# Reshaping an antibody interface with TonB

The target is the TonB protein of Pseudomonas: MLAHLQKYKKYPPGAQRSGKEGMNRLRFVVDGEGNVLSYELEGRSGNADLDRATLEMIRKAQPLPKPPADLLKNGSVELVAPFVYNIDKRRR

The starting antibody Fv is: VH: EVQLVESGGGLVQPGGSLRLSCAASGFDSDDKSYHWVRQAPGKGLEWVAYIDAFLGNKYYADSVKGRFTISADTSKNTAYLQMNSLRAEDTAVYYCARLLPNLKRQRRGKKREAYWGQGTLVTVSS VL: DIQMTQSPSSLSASVGDRVTITCRASQSISSFLAWYQQKPGKAPKLLIYSASSLASGVPSRFSGSRSGTDFTLTISSLQPEDFATYYCQQYNSYPYTFGQGTKVEIK

In silico complex, binder last:
Amino acid sequence: MLAHLQKYKKYPPGAQRSGKEGMNRLRFVVDGEGNVLSYELEGRSGNADLDRATLEMIRKAQPLPKPPADLLKNGSVELVAPFVYNIDKRRR
Amino acid sequence: EVQLVESGGGLVQPGGSLRLSCAASGFDSDDKSYHWVRQAPGKGLEWVAYIDAFLGNKYYADSVKGRFTISADTSKNTAYLQMNSLRAEDTAVYYCARLLPNLKRQRRGKKREAYWGQGTLVTVSS
Amino acid sequence: DIQMTQSPSSLSASVGDRVTITCRASQSISSFLAWYQQKPGKAPKLLIYSASSLASGVPSRFSGSRSGTDFTLTISSLQPEDFATYYCQQYNSYPYTFGQGTKVEIK
């Protein structure tokens, strides 16, 4: 799941050029087919562009990998994951 | 001020079509969901359809599958319900709503809200 | 699909009465249960979410509880503005479903 999502995570170019860094947390619910039923930023990064980037990541990553059937509760599973946006300072 | 405003209701013959619109304004959230809920005269509430305009996911009640299509235009903050092959039992006030998400209990201190429009009447009659 | 069985379908009560309305889910819905109030000619208004959490601006005389798949809305002391129809609604899974409603009338 998390490895799949990382493929779609994109640092917004404007935020990267402006040196904006942060972390947000995404709470989301996935059904047995990999569809995202619900999502919400549980912890915002303090930067709207970084928060939007995490929401775009989950949108573009659909369909998600199917959760194992034994992890489903009432047909779905709820996950919380952090997403970190850091700039490599050695590349000034 | 947050608002949902329905439009497009009216009188239509059985077998006819109508398109309802729901315009959203004043929302300062990442929630782009739209629900349609209908209420026949003197009857209870019936959930009809859902779209997440950001994700594109859609769901329908069995009573309307194959006849109704939900869609959205995020640039206009508007959702639509295309109703085809209308029947007398489709006669109702149609509400647009932002209902509660299927998420476990909120972390501390955050209250949830549901938002409803005032409804638009659809009458299916000969 | 999850059926929500609401009871009673109507009741008569006086101002000051304690009122209890119940809703049973046909299968587990965890705590994904909301209560709505609807007055004639108006859209529904959210009272309770997550089975027991009070929505913003809702008086504290309203409360909700859960025991397994049984859910209860309680009005501790009925007020004149509380005469309305009440609906439960599950939001555990699609399709979302409502109970058939409970009309609370003046005795």

Every structure here is a prediction, and every verdict on binding is computed from those structures rather than measured.

## CDR-H3 and CDR-H2 on the target's strands and helix

Problem: With each chain numbered sequentially, what does heavy L103W do in CDR-H3?

Solution: Predicted affinity decreases sharply against the parent, meaning the best design so far. Heavy Leu103 rests against target Arg27, Ser38 and Glu40, whereas the tryptophan variant cannot be placed reliably. The large, rigid ring may not fit there.

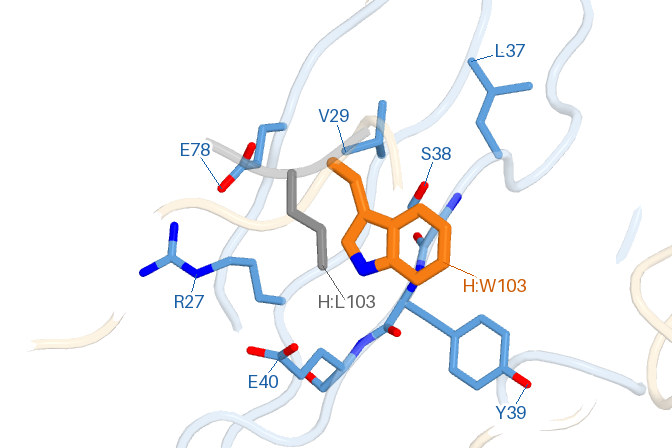
Heavy L103W is overlaid on the parent's pose near target Arg27, Ser38 and Glu40, with the old side chain gray, the new one orange and target residues blue. Only one of the repeated predictions is pictured each time, with dashes for its possible hydrogen bonds; some don't hold up in repeat predictions, and the text doesn't count them.

Problem: What happens when heavy F54A trims a CDR-H2 ring to a methyl group?

Solution: The variant is predicted to bind far worse. Heavy Phe54 lies against target Tyr39 and the target's helix residues Leu55, Glu56 and Arg59. With alanine, no dependable binding arrangement emerges, probably because a methyl cannot cover this patch.

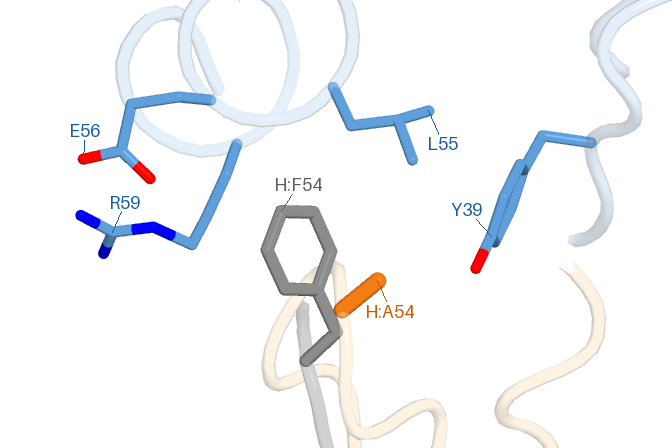
Heavy F54A is shown with target Tyr39, Leu55, Glu56 and Arg59.

Problem: Does heavy R105K, exchanging one positive side chain for another in CDR-H3, matter?

Solution: Predicted affinity increases, and this variant becomes the parent. Neither side chain holds a steady contact with the target at this step, so the contacts do not explain the gain.

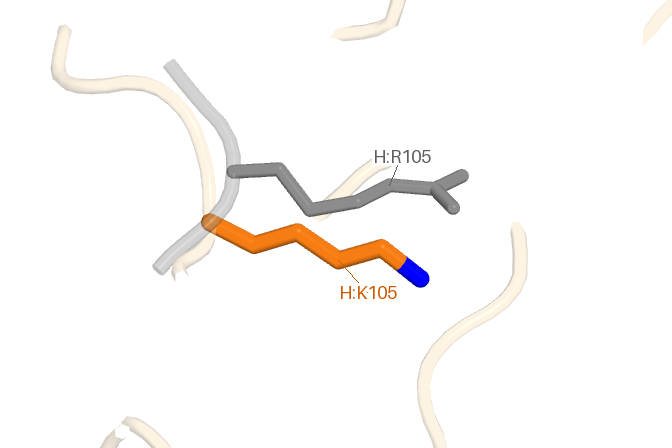
Heavy R105K is shown with no target residue near enough to draw.

Problem: How does an acid fare in CDR-H2, introduced by heavy Y59D?

Solution: The calculation strongly disfavors it. Heavy Tyr59 leans on target Leu37, while the aspartate variant has no trustworthy pose. Aspartate offers little nonpolar surface, and nearby target Asp31 may repel it.

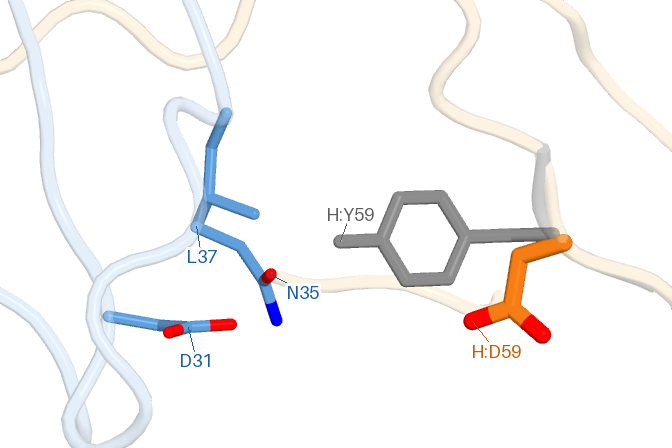
Heavy Y59D is overlaid on the parent's pose beside target Asp31, Asn35 and Leu37.

Problem: What follows when heavy L55G removes a CDR-H2 side chain altogether?

Solution: There is a large decrease in predicted affinity. Heavy Leu55 nestles among target Val36, Tyr39, Arg59 and Gln62, with a backbone hydrogen bond to the last. The glycine variant's position on the target is uncertain. Glycine probably leaves this space empty and loosens the loop.

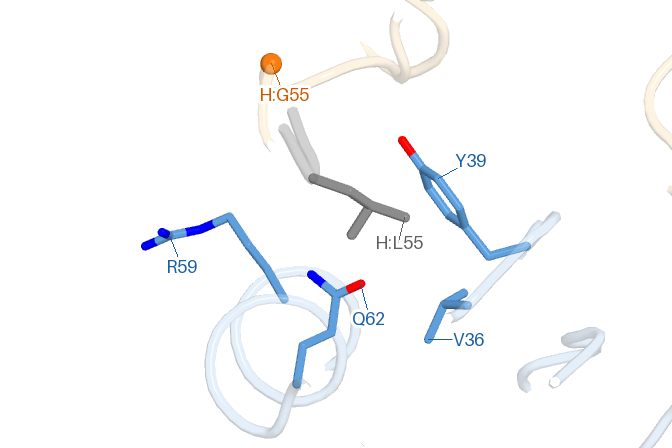
Heavy L55G is overlaid on the parent's pose among target Val36, Tyr39, Arg59 and Gln62.

## Along target Leu37, Ser38 and Tyr39

Problem: Heavy N102L makes a polar CDR-H3 position hydrophobic. What is the effect?

Solution: This design is predicted to bind worse. Leucine keeps asparagine's backbone hydrogen bond to target Ser38 and adds contact with target Leu37. However, heavy Leu103 trades target Ser38 and Glu40 for Val29, and heavy Lys104 loses its backbone hydrogen bond to target Glu78. That rearrangement may cost more than the new packing returns.

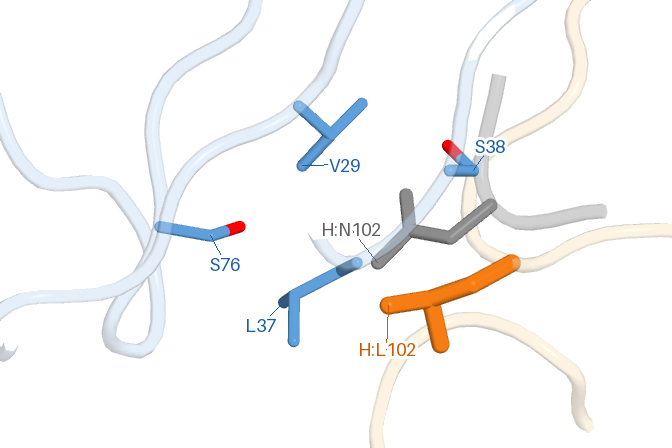
Heavy N102L is shown with target Val29, Leu37, Ser38 and Ser76.

Problem: What does one extra methylene do in CDR-H2, through heavy D52E?

Solution: Predicted affinity decreases. Both acids touch and hydrogen-bond to target Tyr39, and heavy Leu103 even gains contact with target Val29. The contacts offer no clear reason, though the longer side chain might be strained.

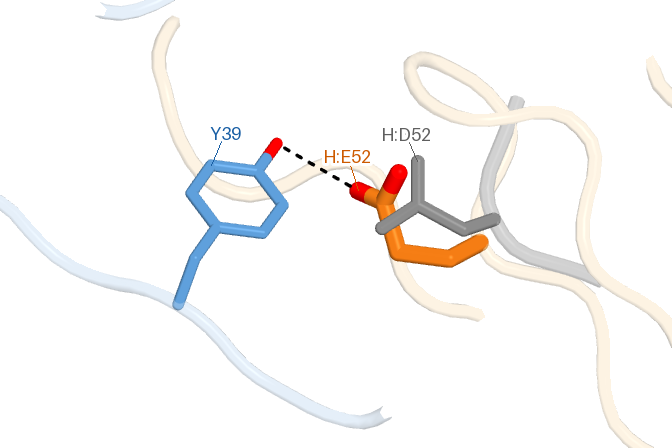
Heavy D52E is shown beside target Tyr39.

Problem: Back in CDR-H3, how does heavy N102I compare with the parent?

Solution: It is favored by the calculation and joins R105K in the parent. Like leucine, isoleucine keeps the backbone bond to target Ser38, reaches target Leu37 and costs heavy Leu103 the same contacts. Here, though, heavy Lys104 keeps its bond to target Glu78, adding contact with target Val29 and a hydrogen bond to the backbone of target Lys73. Heavy Tyr59 gains a hydrogen bond to target Asp31, while light Ser28 loses one to target Asn74. Branching close to the backbone may hold the loop in a more suitable shape.

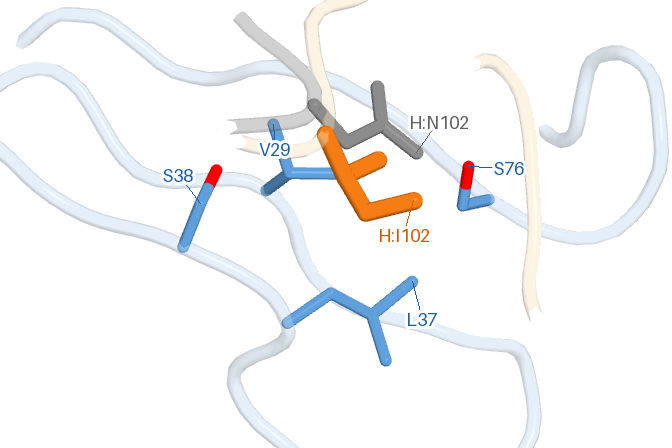
Heavy N102I is shown with target Val29, Leu37, Ser38 and Ser76.

Problem: What comes of light Y94Q, which swaps a ring for an amide in CDR-L3?

Solution: The variant is predicted to bind much worse. Light Tyr94 only grazes target Leu37, and glutamine makes no lasting contact. Heavy Tyr59 loses target Asp31 and Leu37, and heavy Asp52 stops packing against target Tyr39, although heavy Leu103 picks up target Arg27, Ser38 and Glu40. The light-chain ring may therefore act as a brace for CDR-H2.

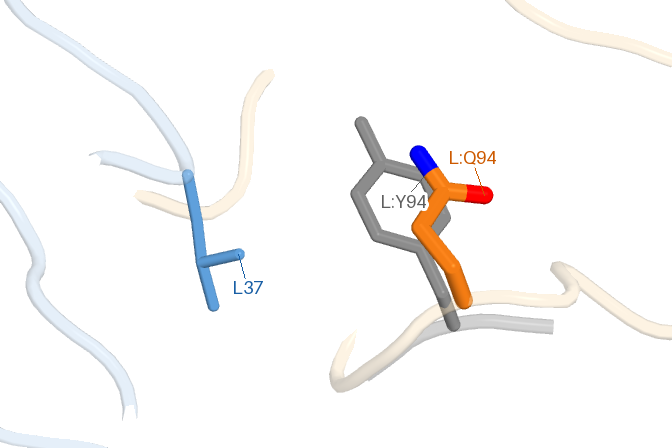
Light Y94Q is shown near target Leu37.

## The target's helix and acidic patches

Problem: How does an added hydroxyl, from heavy F54Y, affect CDR-H2?

Solution: Predicted affinity decreases steeply. Of phenylalanine's target partners, tyrosine keeps Leu55 and loses Tyr39, Glu56 and Arg59. Heavy Leu55 gains target Ile58, but heavy Lys110 loses a salt bridge to target Glu40. Taken with the alanine result, this suggests a site that needs a ring yet accommodates a polar tip poorly.

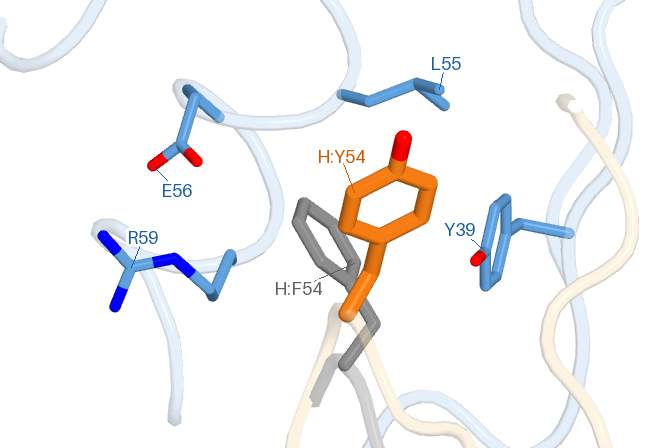
Heavy F54Y is shown with target Tyr39, Leu55, Glu56 and Arg59.

Problem: What about a positive charge in CDR-H2, from heavy Y59R?

Solution: Predicted affinity is about unchanged, and the parent stays. A salt bridge to target Asp31 replaces tyrosine's hydrogen bond to that residue and its contact with target Leu37. Heavy Asp52 also lets go of target Tyr39, and heavy Ile102 of target Leu37. The charge pairing, which aspartate cannot offer, plausibly offsets these losses.

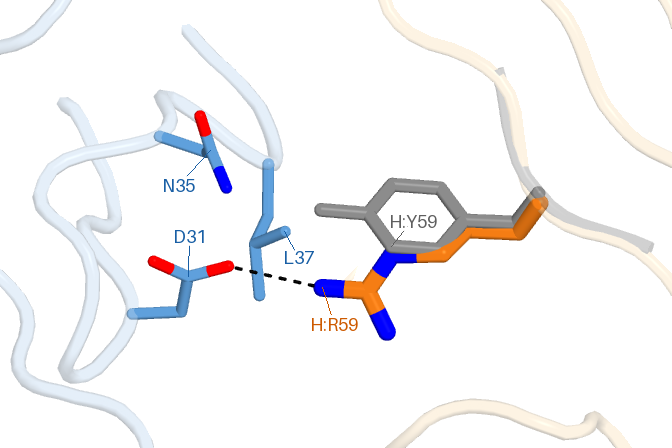
Heavy Y59R is shown with target Asp31, Asn35 and Leu37.

Problem: Heavy R112K is another arginine-to-lysine replacement in CDR-H3. How does it fare?

Solution: This step is disfavored by the calculation. Heavy Arg112 forms a salt bridge with target Glu40 despite lying near the positive target Arg27. Lysine scarcely reaches Glu40, which pairs with heavy Arg107 instead. Heavy Asp30 loses contact with target Leu55, and the heavy chain loses hydrogen bonds to target Asp31 and Glu78. Arginine's longer reach and forked tip seem to matter beyond charge alone.

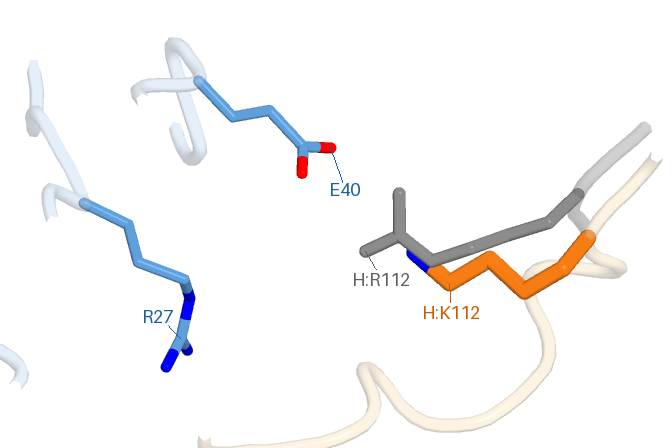
Heavy R112K is shown with target Arg27 and Glu40.

## CDR-H2 and neighboring CDR-H1

Problem: What does heavy N57G do by taking an amide out of CDR-H2?

Solution: The design is predicted to bind far worse. Heavy Asn57 hydrogen-bonds to target Gln62 and the backbone of target Val36, while glycine has no stable contact. Heavy Asp52 and Lys104 also lose target Tyr39 and Lys73, respectively, although heavy Leu103 gains target Arg27 and heavy Arg107 pairs with target Glu40. The amide probably pins CDR-H2 in place.

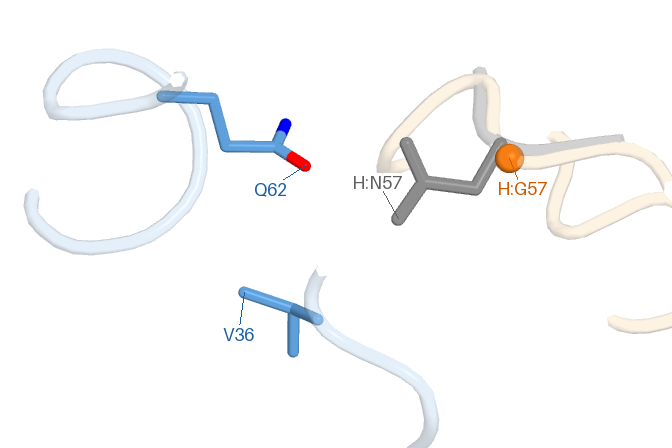
Heavy N57G is shown with target Val36 and Gln62.

Problem: How does a shorter hydrophobic side chain, from heavy L55V, serve in CDR-H2?

Solution: Predicted affinity decreases. Valine retains target Tyr39, Arg59 and the backbone bond to Gln62, but no longer packs against target Val36 or Gln62. It appears too short to span the site.

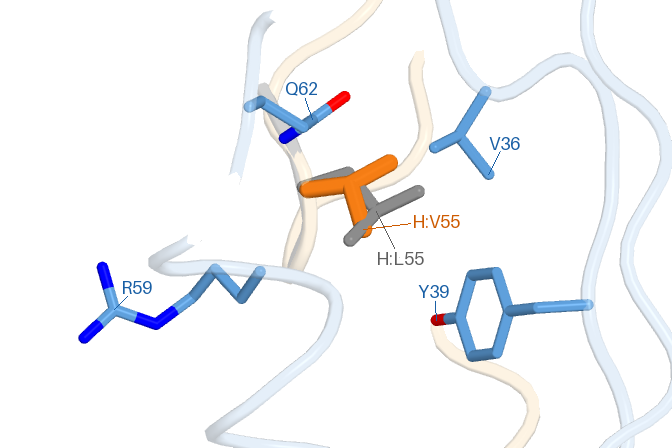
Heavy L55V is shown among target Val36, Tyr39, Arg59 and Gln62.

Problem: And heavy L55I, which keeps leucine's size but moves its branch?

Solution: It is predicted to bind about as well as the parent, which is retained. Isoleucine makes valine's contacts and also reaches target Val36. Packing against target Gln62 is lost, as is heavy Tyr59's bond to target Asp31. Across the replacements here, reaching Val36 seems to be what counts.

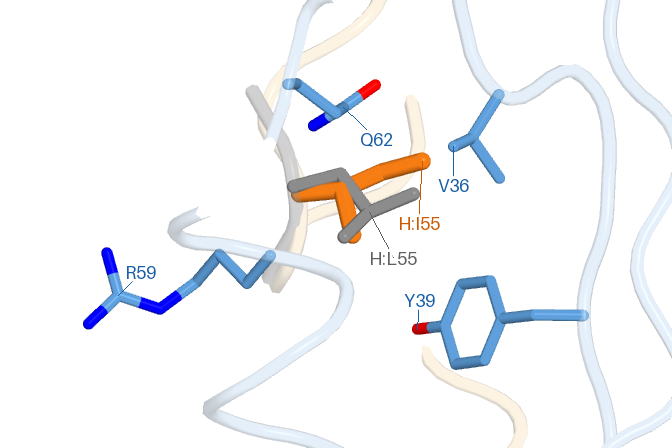
Heavy L55I is shown among target Val36, Tyr39, Arg59 and Gln62.

Problem: What happens when heavy S29I puts a larger, nonpolar side chain into CDR-H1?

Solution: The variant is predicted to bind better and becomes the parent. Serine has no consistent partner, whereas isoleucine settles against target Leu41, Asp51 and Leu55. Heavy Asp28 gains a salt bridge to target Arg44, and heavy Asp30 now touches target Glu40 and hydrogen-bonds to the backbone of target Leu41. Heavy Phe54 loses target Tyr39, and heavy Tyr59 its bond to target Asp31. Covering the target's leucines and engaging more of CDR-H1 likely outweighs those losses.

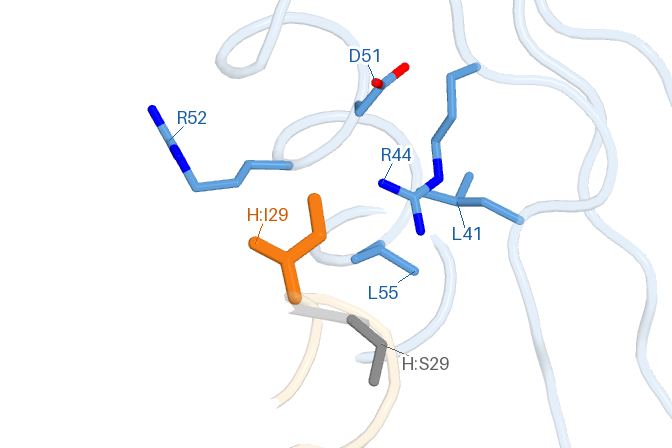
Heavy S29I is shown near target Leu41, Arg44, Asp51 and Leu55, with the earlier binder overlaid on the new pose.

## The whole interface

The best design carries heavy S29I, N102I and R105K. It is predicted to bind far better than the start, with moderate confidence in its modelled interface.

Its sequence is: VH: EVQLVESGGGLVQPGGSLRLSCAASGFDIDDKSYHWVRQAPGKGLEWVAYIDAFLGNKYYADSVKGRFTISADTSKNTAYLQMNSLRAEDTAVYYCARLLPILKKQRRGKKREAYWGQGTLVTVSS VL: DIQMTQSPSSLSASVGDRVTITCRASQSISSFLAWYQQKPGKAPKLLIYSASSLASGVPSRFSGSRSGTDFTLTISSLQPEDFATYYCQQYNSYPYTFGQGTKVEIK

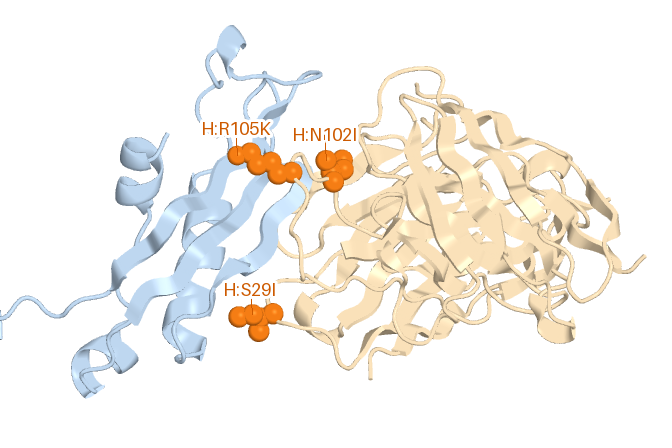
The final complex shows the target in pale blue and the binder in pale orange, with the side chains from heavy S29I, N102I and R105K as orange spheres.

What does TonB want from a binder? The predictions favor a heavy-chain interface anchored by CDR-H2: Phe54 against the target's helix, leucine or isoleucine at 55 reaching target Val36, and the short hydrogen-bonding side chains of Asp52 and Asn57. Heavy position 59 accepts tyrosine or arginine, and light Tyr94 appears to support this loop.

On either side, the calculation favors heavy Ile29 on target Leu41 and Leu55, flanked by acids that pair with target Arg44, and heavy Ile102 on target Leu37. It prefers arginine at heavy 112, facing target Glu40, and lysine at heavy 105. In the final model, the backbones of heavy Lys104 and Lys105 hydrogen-bond to target Glu78, while heavy Arg107 pairs with target Glu40 and Glu42.

The predictions disfavor shrinking the CDR-H2 anchors, an aspartate at heavy 59, tryptophan at heavy 103 and glutamine at light 94. They also warn against assuming that similar side chains are interchangeable: tyrosine at heavy 54, glutamate at heavy 52, lysine at heavy 112 and leucine at heavy 102 each lower predicted affinity.